Target, the heme ABC exporter ATP-binding protein CcmA from Betaproteobacteria: MFSVTGLVGERNGLRLWGPLEFAVGAGEAVHLRGPNGCGKTTLLRTLAGLRPPLAGRVERGGRACSFLGHQDGLAENLPARTNLEMFAQLHGGGAGAVRRVPALMAELGVPERAVRHLSAGQRRKLALARLRLTAHPLLLLDEPFDALDAQGCAWLTALAHAHLRGGGAIVLTSHQALPAEFPACRVLDLKGGAKGGAAGGTKGGAVLGEVS

Starting design, a 68-residue minibinder: MEEKKEKIKEIAEEIAEEYKGSGIDPVYLFYLIVEKLKEKGIEIKDEKEELEVYQEIAKLLKENLKIL

Co-folded model of the target and the binder:
Amino acid sequence: MFSVTGLVGERNGLRLWGPLEFAVGAGEAVHLRGPNGCGKTTLLRTLAGLRPPLAGRVERGGRACSFLGHQDGLAENLPARTNLEMFAQLHGGGAGAVRRVPALMAELGVPERAVRHLSAGQRRKLALARLRLTAHPLLLLDEPFDALDAQGCAWLTALAHAHLRGGGAIVLTSHQALPAEFPACRVLDLKGGAKGGAAGGTKGGAVLGEVS
Amino acid sequence: MEEKKEKIKEIAEEIAEEYKGSGIDPVYLFYLIVEKLKEKGIEIKDEKEELEVYQEIAKLLKENLKIL
């Protein structure tokens, strides 16, 4: 799906992590772990092409990605349905994508109201619903379970299974334990091995491991 | 609203050029444009204006995405 070669990240001129060497294949999910502030969001943004690395390369073979950050990108004064219709048109899916919106709205169970009147969990579910309106093979999800109730977590878990079965890939962060039914993930631990090394401490590192 | 459309155009063109060839999710570019409007002190008064602003941003991104 994509590969990372010698990738080094920085923030304000300071090295956050790297050099990293890893690849993510079709049908794989990666659970990106590390302490708060170690640069997990920066790595996701670098993989998404939103932030240049200090060194190294991300190679996606021309594949598009969907990035979900903490901001939901919703129009607060517009109805939930209108938000999804605009996302469908923006992703270039045309009338076919727009025609899927009514069924998606029914699946979400989100009220037909302006977004400003929705709960945080309803907003999060609506923002995640745009992932169903695209065919992007790579999903980069920063804390996607935040604010979701049990139904929302099950819904996202089902989306993840379907995405991986379709040959897509997922990289996600989560401070909370993943749902028991969530697909098996590889673990990428940004800072897990750093404390065993030299006193210099300013370099980030990653320890790749298999998790299932 | 016409003044806002002109500022939206400037911001959208600037951001589309910055991320040209990136393969980035256009919804994220949409978000960046909205944030830049806020930084420049451009306020959205109501539902009607928000729809017009969002439609203009989407139009401009579609025009520029063919270049991306």

The site on the target spans a loop around L50, a strand carrying S66 and F67, a loop from Q71 to L78, and a helical surface formed by M86, F87, L90, H91 and R130. The binder meets it with its three helices and the loop preceding helix 2. All structures and outcomes are computed by a model, and none is confirmed by experiment. Each mutant is compared with the reference, the best design up to that point.

## Mutant 1

D to N at position 25 is predicted to diminish binding. In the binder's loop, D25 rests against target S66, whereas the mutant cannot be placed reliably. Since N is similar in size but neutral, the negative charge may matter.

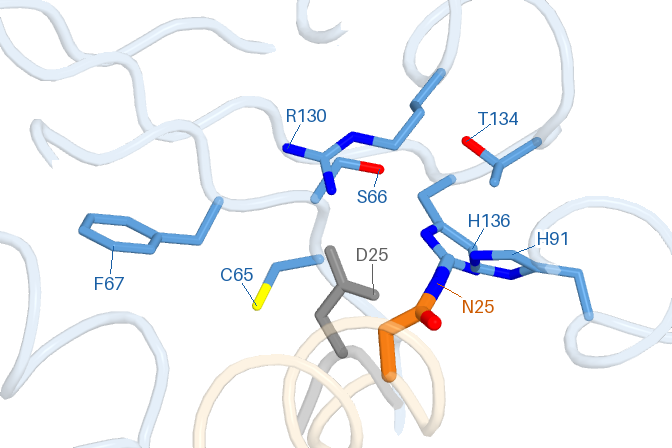
D to N at position 25 near target S66, F67 and H91, with the old side chain gray, the new one orange and target residues blue. In every panel, a dashed line is a polar contact in that particular model; a bond that most other predictions lack is treated as absent in the text.

## Mutant 2

V to K at position 27 with E to F at position 50 is predicted to be tolerated, with about the same affinity. The binder repositions. K27 exchanges valine's packing against target F87, H91 and R130 for contact with H136 and a backbone hydrogen bond to H91. F50 gives up glutamate's hydrogen bonds to target E76 and N77 and meets M86. Gains and losses may cancel, and the starting design remains the reference.

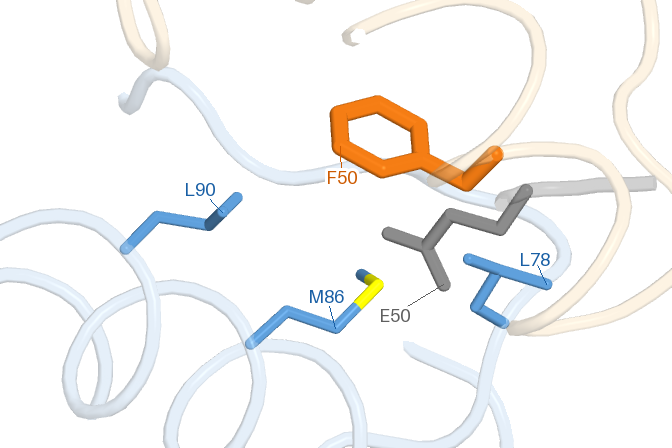
E to F at position 50 near target L78, M86 and L90, with the old binder overlaid on the new pose.

## Mutant 3

S to R at position 22 with V to H at position 27 is expected to enhance affinity. R22 keeps the backbone hydrogen bond to target R60 and adds contact with G49, while neighbouring G23 also bonds to R60. In helix 2, H27 stays against target F87 and R130. A better-seated loop may explain the gain, though neither edit is isolated. This mutant becomes the reference.

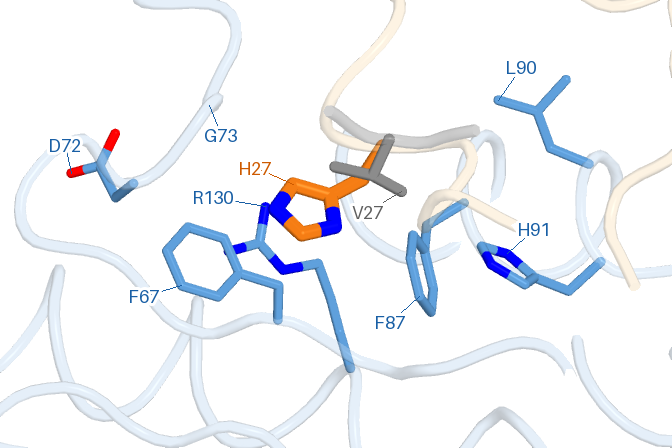
V to H at position 27 near target F87, H91 and R130.

## Mutant 4

With Y to N at position 31 and L to E at position 68, the design is less likely to bind, by the model. Y31 lies against target Q71, but the shorter N31 only grazes D72, G73 and R130. Terminal E68 brushes target G92, where leucine had no stable partner. Losing the aromatic ring is a plausible cause.

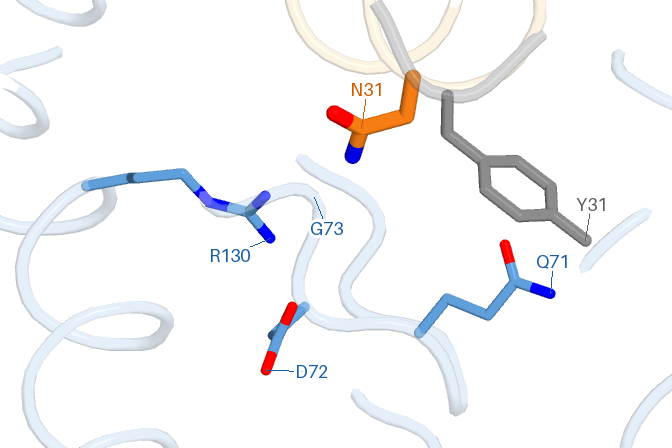
Y to N at position 31 near target Q71, D72, G73 and R130.

## Mutant 5

R to N at position 22 is expected to reduce affinity. The backbone hydrogen bond to target R60 survives, but the contact with G49 does not, suggesting that asparagine lacks arginine's reach.

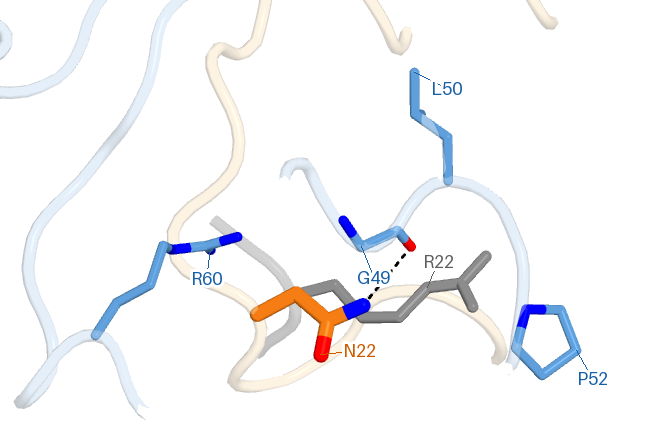
R to N at position 22 near target G49 and R60.

## Mutant 6

I to Q at position 24, D to E at position 25 and H to V at position 27 are together predicted to be severely damaging. Polar Q24 only skims target G49 and L50, which isoleucine covers. E25 keeps a hydrogen bond to target H91 and reaches C65 and H136, but loses the bond to the F67 backbone. V27 meets target F87 and H91, leaving R130. Poorer hydrophobic cover of L50 may contribute.

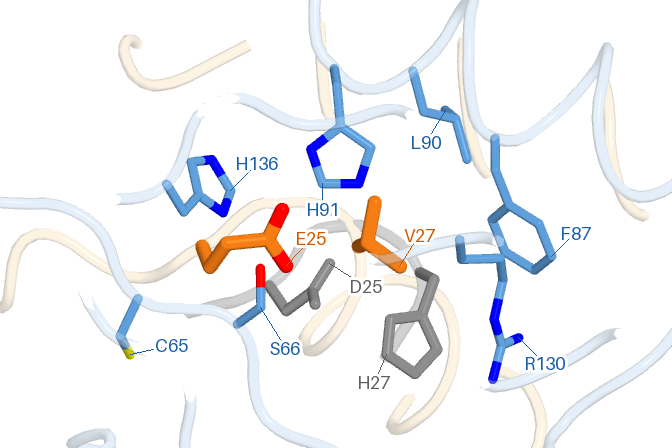
D to E at position 25 and H to V at position 27 near target C65, F87 and H91.

## Mutant 7

R to F at position 22, E to A at position 50 and I to M at position 67 are predicted to diminish binding sharply. The binder moves, and F22 leaves target G49 and R60 for P52. A50 still touches target L78, but its methyl group cannot replace glutamate's hydrogen bonds to E76, N77 and L78. Position 67 stays off the interface. Disruption of both loop contacts probably underlies the loss.

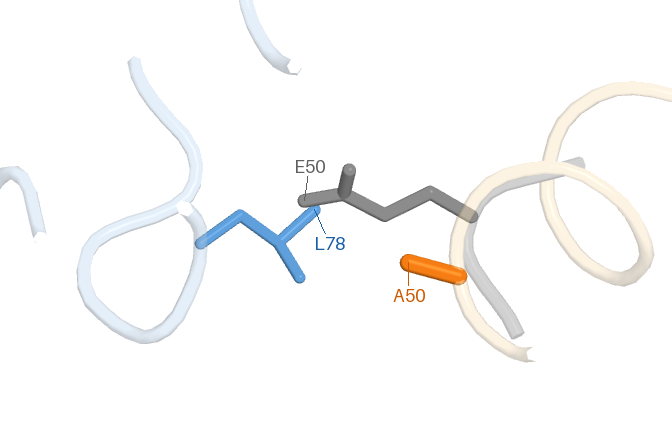
E to A at position 50 near target L78, with the old binder overlaid on the new pose.

## Mutant 8

Y to K at position 19 makes the design far less likely to bind, by the model. In helix 1, Y19 lies against target L50, and no dependable complex emerges with lysine. A flexible, charged side chain is probably a poor partner for this leucine.

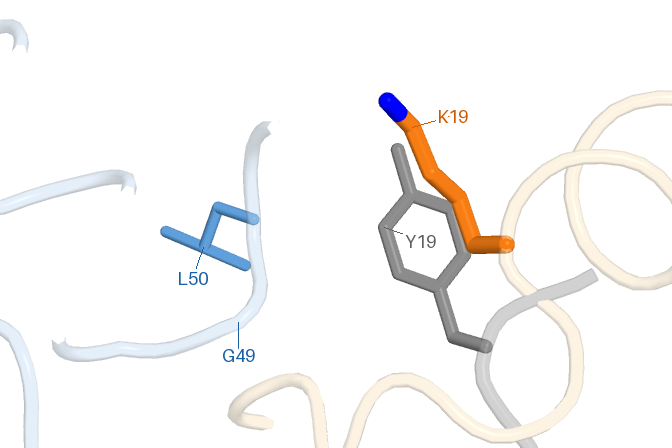
Y to K at position 19 near target G49 and L50.

## Mutant 9

I to L at position 67 is predicted to be damaging. Neither residue contacts the target steadily. Elsewhere, binder K45 and E50 lose hydrogen bonds to target N77 and L78, respectively, but the contacts do not explain why.

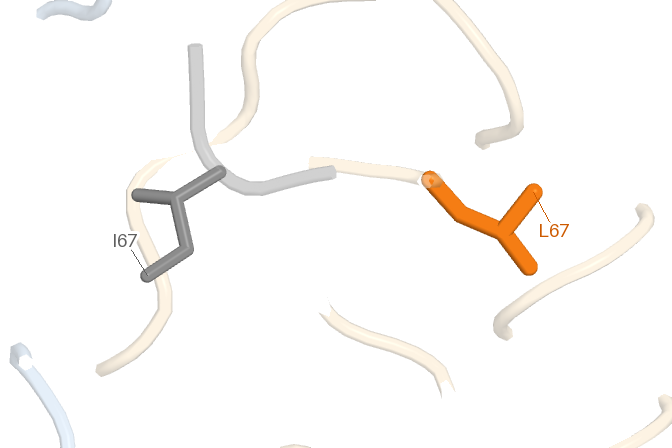
I to L at position 67, with the old binder overlaid on the new pose and no target residue close enough to draw.

## Mutant 10

P to Q at position 26 with F to Y at position 30 is expected to reduce affinity greatly. Q26 adds contact with target F87 and a backbone-directed hydrogen bond to proline's partner H91. Y30 leaves target A75 for M86 and H91. The binder settles differently and loses contacts with target G49, L50 and R60, which may outweigh the additions.

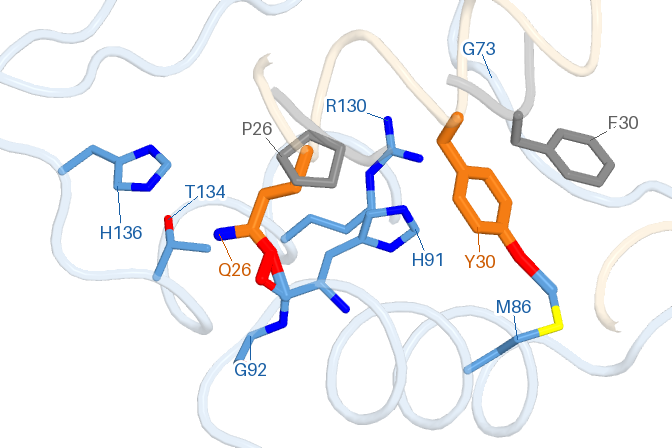
P to Q at position 26 and F to Y at position 30 near target M86 and H91.

## Mutant 11

H to D at position 27 with Y to I at position 54 is predicted to be highly damaging. H27 meets target F87 and R130, and Y54, in helix 3, spans L78, M86 and L90. The mutant's placement is uncertain. A carboxylate beside F87, the shorter reach of isoleucine, or both could be responsible.

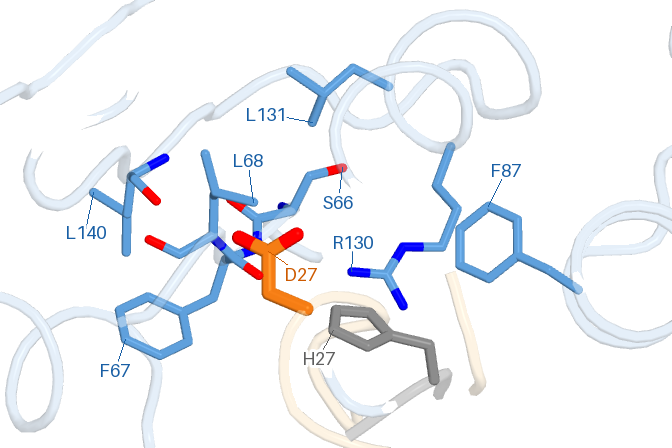
H to D at position 27 near target F87 and R130, with the mutant overlaid on the earlier pose.

## Mutant 12

I to S at position 24, E to Q at position 50 and Y to N at position 54 leave the design much less likely to bind, by the model. S24 trades packing against target G49 and L50 for a hydrogen bond to the G49 backbone. Q50 remains beside target N77 and L78 without glutamate's hydrogen bonds, and N54 no longer reaches L90. Each loss may contribute.

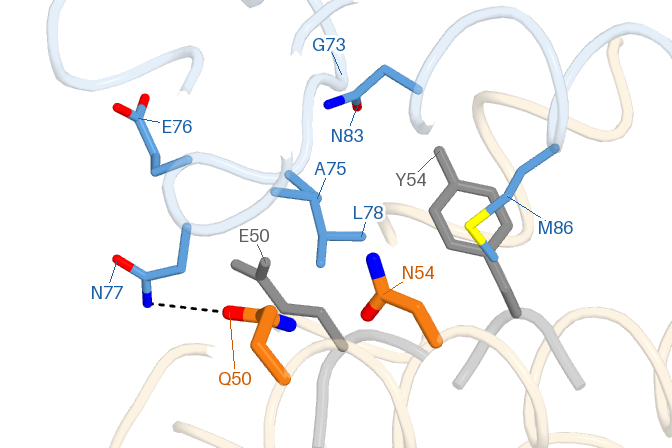
E to Q at position 50 and Y to N at position 54 near target N77, L78 and M86.

## Mutant 13

Y to P at position 19, R to Q at position 22 and A to N at position 58 are expected to reduce affinity steeply. The original residues meet target L50, meet G49 and R60, and graze L90, respectively. The model finds no convincing arrangement for the mutant. Proline removes the ring beside L50 and may also distort helix 1.

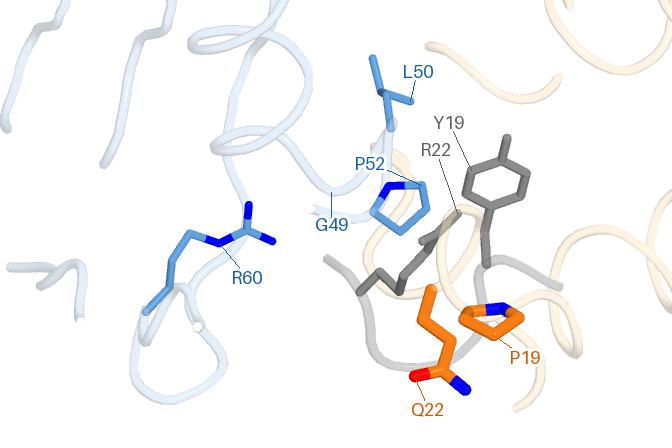
Y to P at position 19 and R to Q at position 22 near target L50 and R60, with the mutant overlaid on the earlier pose.

## Mutant 14

D to H at position 25 with E to D at position 50 is predicted to diminish binding greatly. In the reference, D25 hydrogen-bonds to target F67 and H91, and E50 to the stretch from E76 to L78. The mutant has no trustworthy bound position, perhaps because one carboxylate is removed and the other falls short.

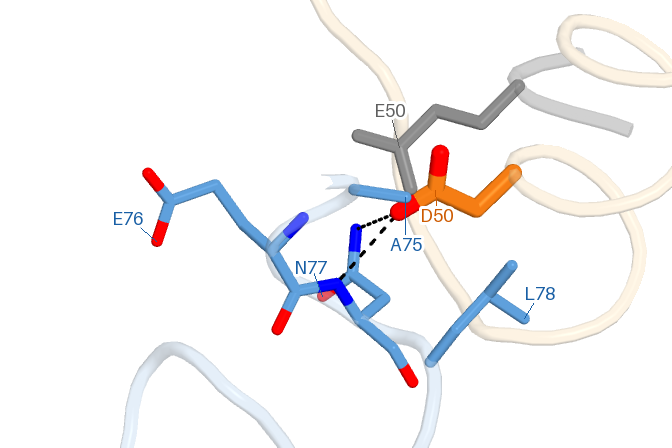
E to D at position 50 near target A75, E76, N77 and L78.

## Mutant 15

R to Y at position 22 is predicted to be damaging. Y22 retains both contacts, with target G49 and R60, yet binder G23 loses its bond to R60 and I24 leaves G49. The rigid ring may fit this loop less well than flexible arginine.

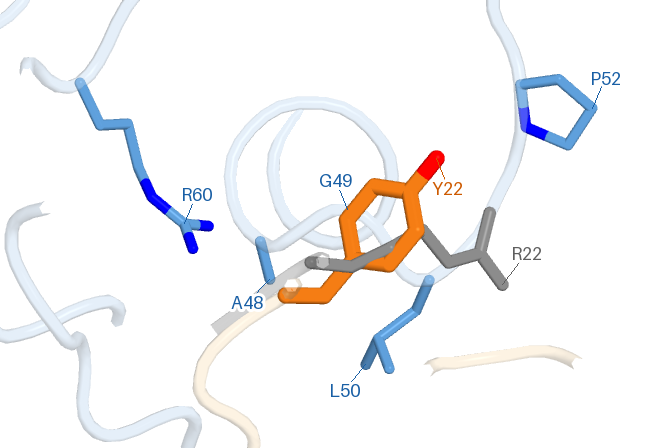
R to Y at position 22 near target G49, L50 and R60.

## Mutant 16

E to K at position 43 is predicted to boost binding. Neither residue in this binder loop touches the target consistently, so the benefit of reversing the charge has no direct explanation. The binder reorients: P26 gains target F87 and H136, and H27 hydrogen-bonds to S66, while contacts with G49 and R60 are lost. This mutant becomes the reference.

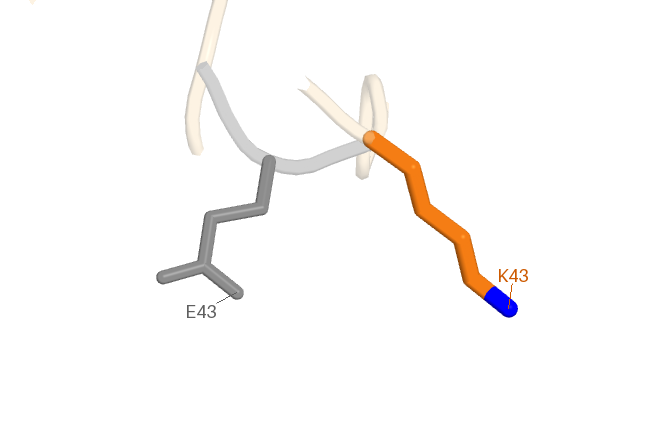
E to K at position 43, with the old binder overlaid on the new pose and no target residue close enough to draw.

## Mutant 17

D to E at position 25, F to M at position 30 and Y to R at position 54 are together predicted to be advantageous. E25 keeps the target S66 contact and F67 backbone hydrogen bond while extending to C65 and H136. M30 retains only target L90, where phenylalanine also met G73, M86 and F87. R54 preserves tyrosine's contacts with target A75 and M86. The binder moves again, and its loop regains target G49, L50 and R60, which may explain the gain. No single edit can be credited, especially as E25 also occurs in mutant 6. All three are carried forward.

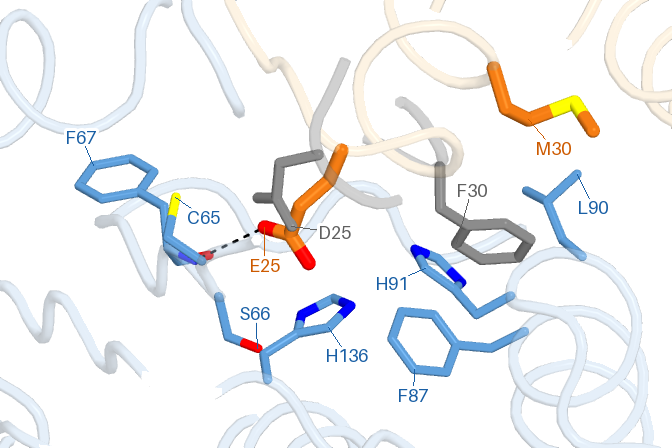
D to E at position 25 and F to M at position 30 near target C65, F67, L90 and H136.

## Final design and target preferences

Mutant 17, carrying R22, E25, H27, M30, K43 and R54, is the best overall and is predicted to bind far better than the start, with a confidently modelled interface.

Final sequence: MEEKKEKIKEIAEEIAEEYKGRGIEPHYLMYLIVEKLKEKGIKIKDEKEELEVRQEIAKLLKENLKIL

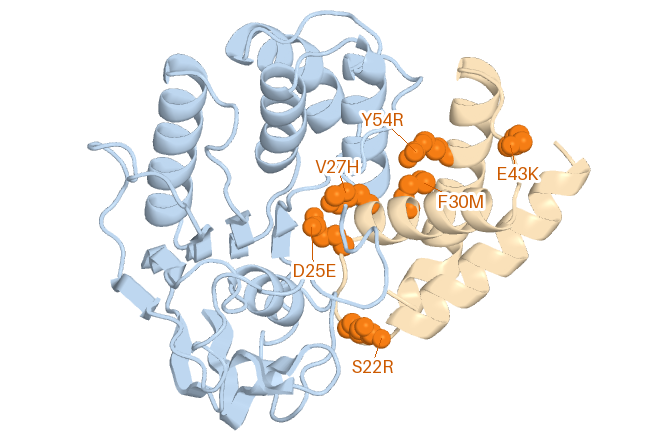
The final complex, with the target pale blue, the binder pale orange and side chains that differ from the start as orange spheres.

The predictions favor hydrophobic cover for target L50, supplied by binder I24 and Y28, and arginine over asparagine or tyrosine at position 22. Binder G23 bonds to target R60 through its backbone, while an acidic residue at position 25 suits the target strand around F67. Binder P26, H27 and M30 cover target F87, L90 and H91, and Y31 lies against G73.

In helix 3, the predictions favor keeping E50 for hydrogen bonding to target N77, although phenylalanine is tolerated in one repositioned mutant. Binder L51 covers target L78, and a long side chain at position 54, tyrosine or arginine, reaches A75 and M86. Away from the interface, K43 and I67 are preferred for unclear reasons.

Single edits argue against lysine at position 19, despite tyrosine making no steady contact there in the final complex, and against asparagine at position 25. Combined edits more tentatively discourage polar residues at position 24, aspartate at 27, and shorter side chains at 31, 50 and 54.